# Shaping a helical minibinder against a plant Exportin-1 protein

Target sequence: MRSIFFFWQCASAIDSLAAFYFNNITAGDNPPSPAALNLARHIGELPSLFPQILKSLFEIIIFEDAGNQWSLSRPILSLIMISEQMFSDLRAQILASQPLDQQQRLSQCFDKLMTDVTRSLEPKNRDRFTQNLTTFRHDFRAK

Starting binder sequence: NMSKEEKVVKAFSKLMEKYEKAFEKFQKSKGGSEEDEEEFVEALIELLEALGTMTDEELEEFAKKKKKEAN

The target is an Exportin-1 C-terminal domain-containing protein from flowering plants (Mesangiospermae), and the sequence may cover just one domain. The site is mostly helical, with hydrophobic target residues such as F5, F6, L17 and F20 among polar ones such as Q9, S16 and H42. The 71-residue binder meets it with three helices. Helix 1 lies along target F6, C10, A13 and S16, helix 2 runs from target F20 past H42 to F6, and helix 3 covers the target's N-terminal end.

Every structure and binding verdict here comes from computation, and none from experiment. Each variant is built on and compared with the template, the best design so far, which is initially the starting binder.

## Helix 1, helix 3 and their surroundings

The variant F12L/Y19Q/E37P ranks worse than the template. In the template, binder F12 rests against target F6 and C10, binder Y19 hydrogen-bonds to target S16, and binder E37 meets target F20 and S33. The variant cannot be placed reliably, so its contacts are unknown. Losing aromatic rings from helix 1 and putting proline in helix 2 could both be costly, but the effects cannot be separated.

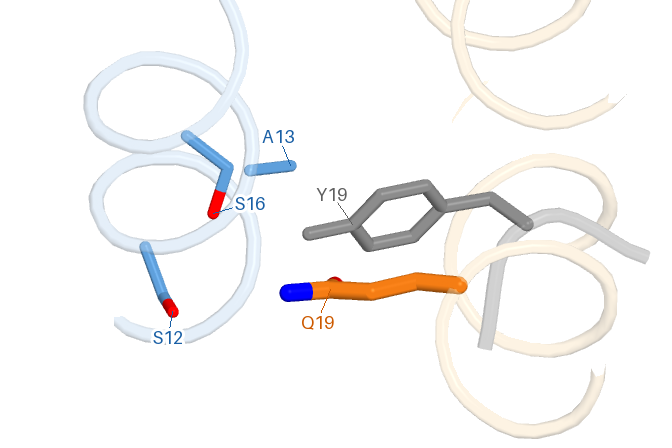
Binder Y19Q beside target S12, A13 and S16, with the old side chain in gray, the new one in orange and target residues in blue. Only one of the repeated predictions is pictured each time, with dashes for its possible hydrogen bonds; some don't hold up in repeat predictions, and the text doesn't count them.

K67M, in helix 3, is predicted to be tolerated. The lysine only grazes target F5, whereas methionine settles against it, and binder Y19 gains a hydrogen bond to the backbone of target S12. These added contacts leave the ranking about level, and the substitution is not kept.

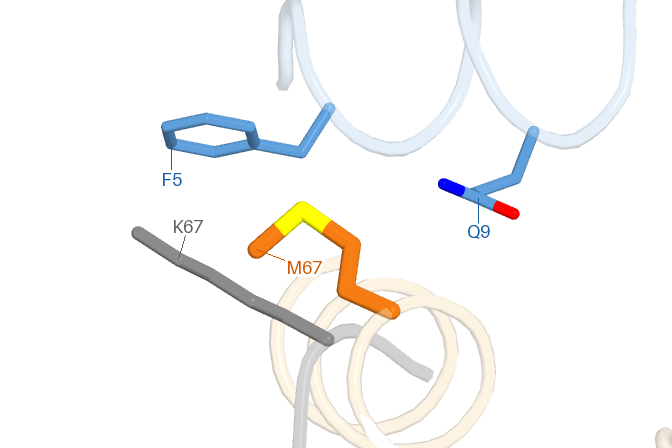
Binder K67M near target F5 and Q9.

E34D ranks about the same as the template, which stays in place. Neither side chain at this helix 2 position makes lasting contact with the target, so shortening it while keeping its charge probably changes little.

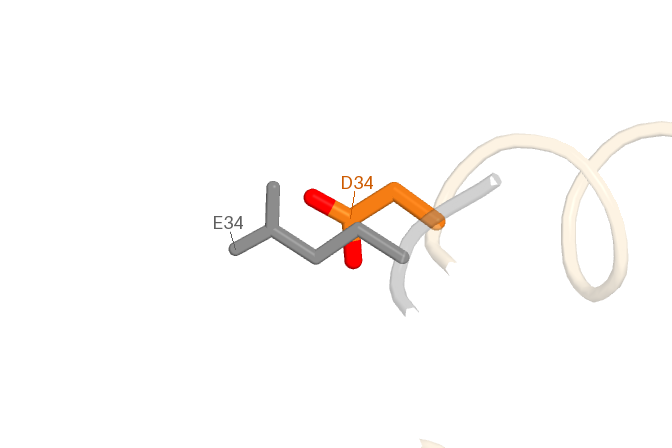
Binder E34D, with no target residue close enough to draw.

A63Q is predicted to weaken binding. Binder A63, in helix 3, tucks its methyl group against target F5 and F6, and the glutamine variant has no dependable bound arrangement. A longer, polar side chain may not fit so close to these rings.

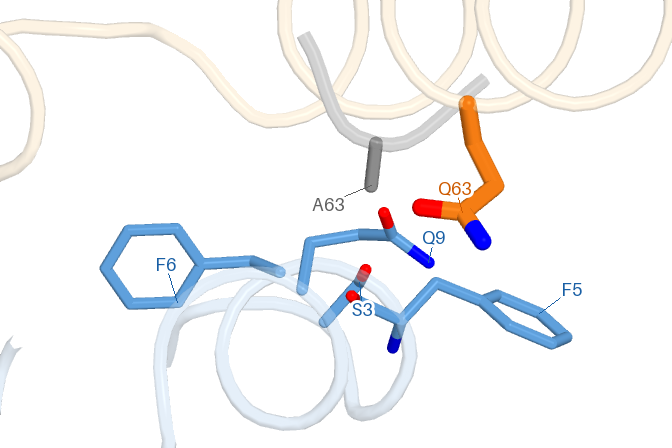
Binder A63Q among target S3, F5, F6 and Q9.

F12W is inferior by the score. The original helix 1 phenylalanine lies against target F6 and C10, while the tryptophan variant's placement is uncertain. Both residues are aromatic, so size and shape may matter here. The earlier variant containing F12L fits that reading, although it does not isolate the position.

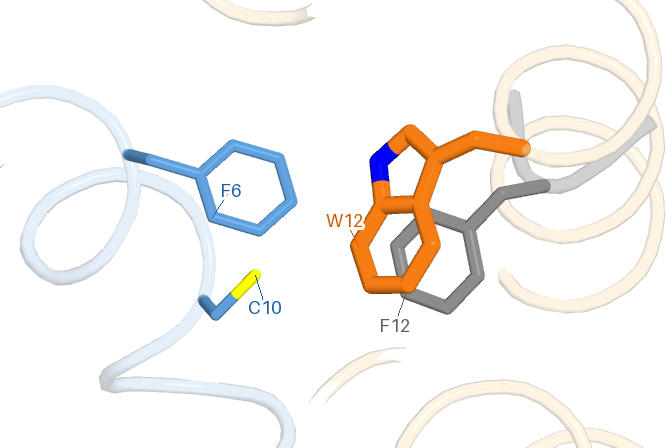
Binder F12W beside target F6 and C10.

M16S, a turn further along helix 1, is predicted to be damaging. Binder M16 only brushes target Q9 and C10, and the serine variant gives no trustworthy complex, so contacts explain little. Methionine may help the binder's own packing, and it generally favors a helix more than serine does.

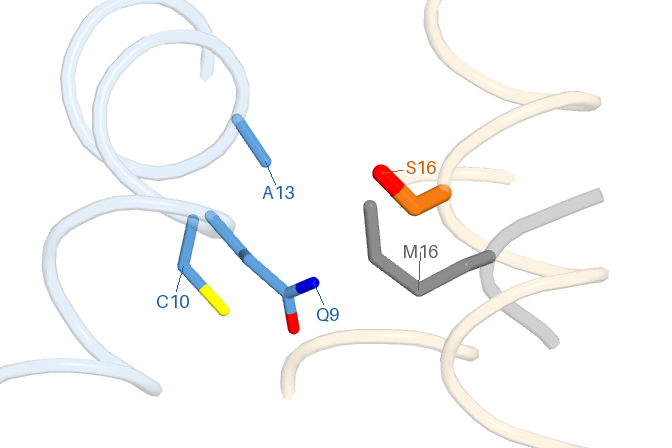
Binder M16S near target Q9, C10 and A13.

With D56A, the design ranks worse. Binder D56, early in helix 3, forms a salt bridge with target R2 that alanine cannot make, and the variant's binding geometry is unresolved. The lost charge pair is one possible cause, but aspartate can also stabilize the beginning of a helix.

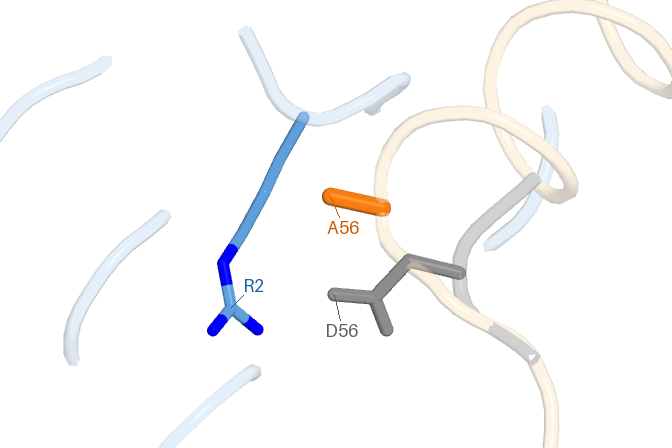
Binder D56A next to target R2.

## Helix 2 along target L17, F20 and H42

E37D is predicted to weaken binding. Binder E37 leans on target F20 and hydrogen-bonds to target S33, in a loop. With aspartate, no reliable placement emerges. The charge is the same but the chain is one methylene shorter, which suggests that reach or helix preference matters.

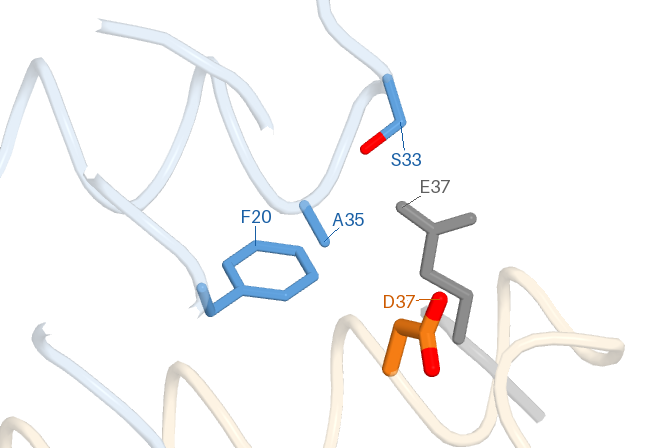
Binder E37D near target F20, S33 and A35.

E37R ranks below the template too. Arginine offers length but reverses the charge and adds a bulky tip, and the model is too uncertain to show whether it meets target F20 or S33. Together with E37D, this suggests a preference for glutamate's combination of size and charge.

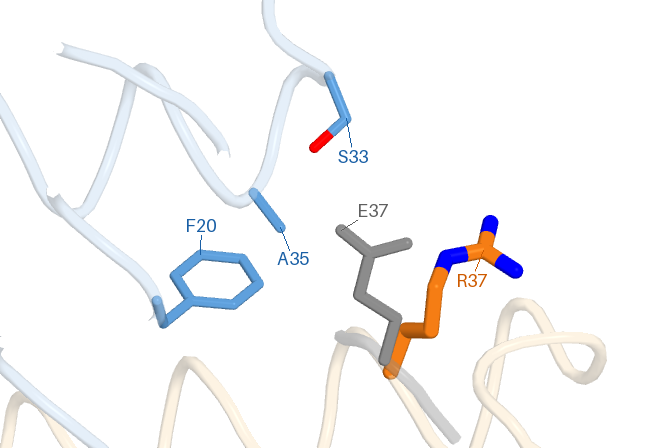
Binder E37R near target F20, S33 and A35, with the variant laid onto the template's pose.

L44K is predicted to be damaging. Binder L44, in the middle of helix 2, sits against target L17, whereas the lysine variant finds no convincing position. Burying a charge in a leucine-to-leucine contact probably strips water from it without supplying a partner.

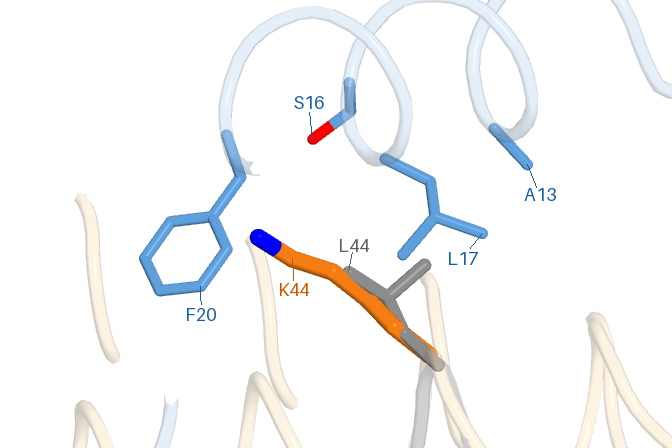
Binder L44K among target A13, S16, L17 and F20.

By the score, I45P is inferior. The isoleucine nestles against target N38, L39 and H42, and the variant's contacts cannot be assigned. Proline lacks the backbone amide hydrogen that a helix needs, so it may distort helix 2 as well as remove packing.

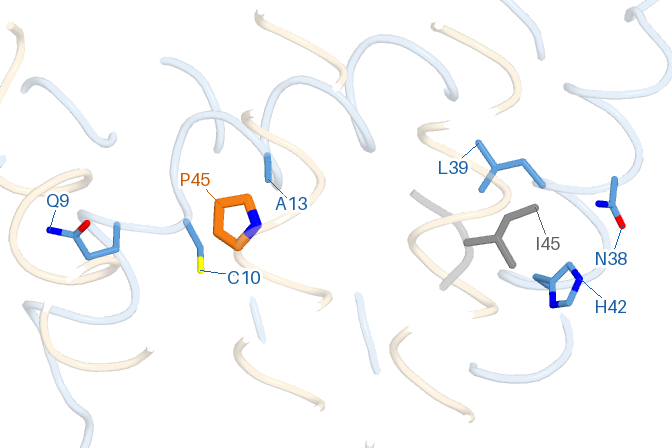
Binder I45P laid onto the template's pose, with target residues including N38, L39 and H42.

The combination E37F/E38A/F62H ranks worse, leaving the starting binder as the template. It replaces the glutamate facing target F20 and S33, a neighbor that just skims target A35, and a helix 3 ring resting on target F6. The resulting complex is uncertain, and no single substitution can be blamed.

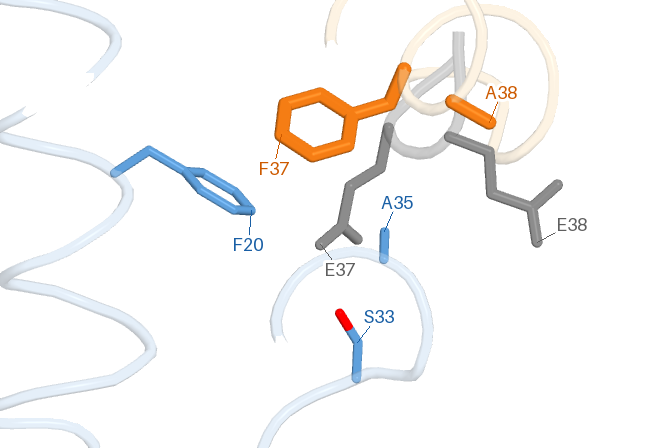
Binder E37F and E38A near target F20, S33 and A35, with the variant laid onto the template's pose.

## The cluster around target F6

L51M is predicted to strengthen binding and becomes part of the template. Binder L51, late in helix 2, contacts target F6. Methionine keeps that contact and also reaches target I14. Its longer, unbranched side chain plausibly extends further into this hydrophobic patch without introducing a charge.

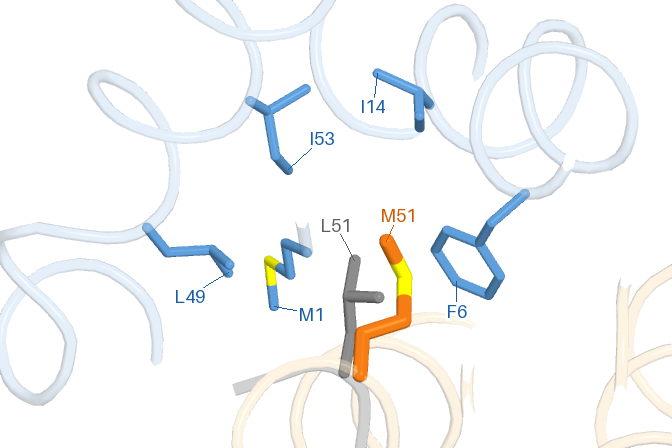
Binder L51M among target M1, F6, I14, L49 and I53.

F62Y ranks far better than the L51M template and is carried forward with it. Tyrosine lies against target F6 just as phenylalanine does, and the contact changes occur elsewhere. Binder M16 now meets target A13, and binder Y19 gains hydrogen bonds to the backbone and side chain of target S12. Meanwhile, binder E37 loses contact with target A35, binder K67 with target F5, and binder D56 gives up its salt bridge to target R2.

The added hydroxyl may subtly reseat the binder in favor of helix 1, but it has no identified target partner, and its own contacts do not explain so large a gain. The R2 salt bridge appears dispensable in this setting.

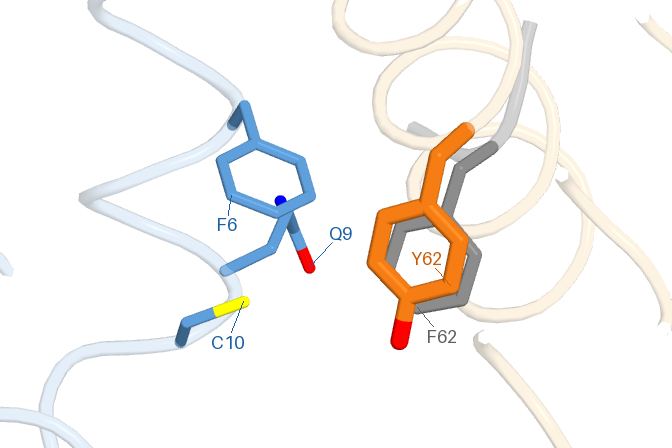
Binder F62Y beside target F6, Q9 and C10.

## The edges of the interface

M16I/E37S/E60W ranks far worse than the L51M/F62Y template. In the template, binder M16 touches target A13 and binder E60 touches target M1, but neither replacement holds a steady contact. Binder S37 merely grazes target A35, where glutamate engages target F20 and S33. The whole binder shifts, its F12 leaves target C10, and its Y19 loses the hydrogen bonds to target S12. The damage extends beyond the substituted positions and cannot be assigned to any one of them.

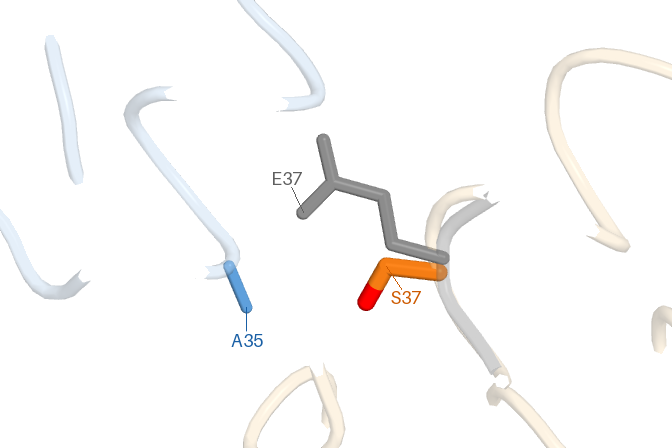
Binder E37S near target A35, with the template binder laid onto the variant's pose.

E34Q is predicted to be tolerated, with no clear change in rank, and the template stays as it is. Glutamine, like glutamate, forms no persistent target contact here. As with E34D, the interface seems indifferent to a conservative change at this position.

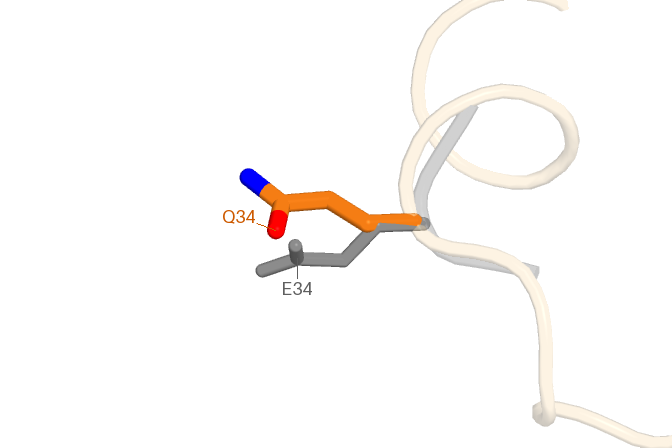
Binder E34Q, with no target residue near enough to show.

E34Q/E49D/L59Q is superior by the score, and all three substitutions enter the template. Binder Q34 still has no stable target contact. In helix 2, D49 keeps glutamate's hydrogen bond to target H42 but loses its packing there. In helix 3, Q59 keeps leucine's contact with target F6 but not with target S3. Elsewhere, binder Y19 gains packing against target S12, and binder M51 trades target C10 for F7. Binder M16 leaves target A13, and binder E37 loses its hydrogen bond to target S33.

Because E34Q alone is neutral, the gain probably involves E49D, L59Q or the combination, although this mixed set of contact changes offers no clear cause. It also suggests that the bond to target S33 is not the whole reason glutamate is favored at binder position 37.

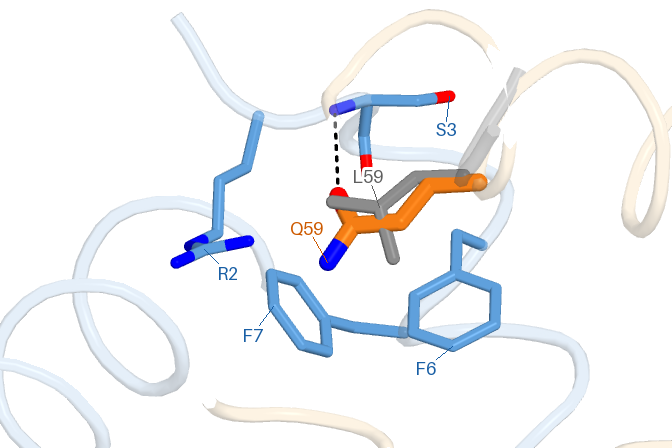
Binder L59Q among target R2, S3, F6 and F7.

## The interface as a whole

The best design carries E34Q/E49D/L51M/L59Q/F62Y. It ranks far better than the starting binder, and its interface is predicted with confidence.

Final binder sequence: NMSKEEKVVKAFSKLMEKYEKAFEKFQKSKGGSQEDEEEFVEALIELLDAMGTMTDEEQEEYAKKKKKEAN

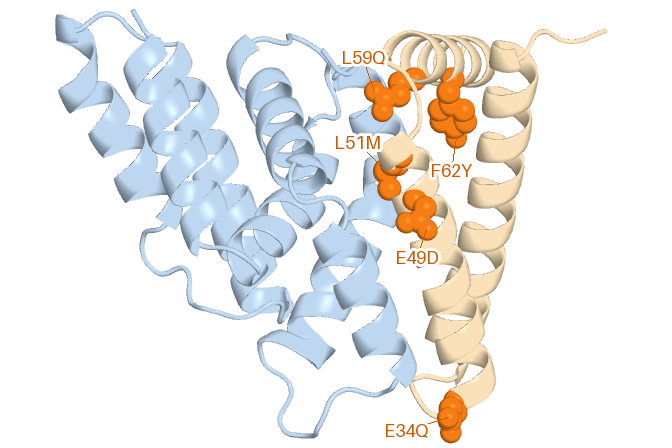
The final complex, with the target in pale blue, the binder in pale orange and side chains that differ from the start as orange spheres.

The predictions favor a binder that surrounds target F6 with well-fitted side chains: phenylalanine at 12, flexible methionine at 51, tyrosine at 62 and small alanine at 63, joined by binder M54 and Q59. On helix 1, binder Y19 offers both packing and hydrogen bonds along target S12, A13 and S16, though it is never varied alone.

Along helix 2, the favored design presents hydrophobic V41, L44, I45 and L48 to the surface formed by target L17, F20, L39 and their neighbors. Acidic residues flank this stripe, with binder E37 against target F20 and binder D49 hydrogen-bonded to target H42. The predictions also favor keeping binder M16 and D56, while position 34 accepts conservative changes.

They disfavor a charge at binder position 44, proline within helix 2, extra bulk at 12 or 63, and a shorter or oppositely charged side chain at 37.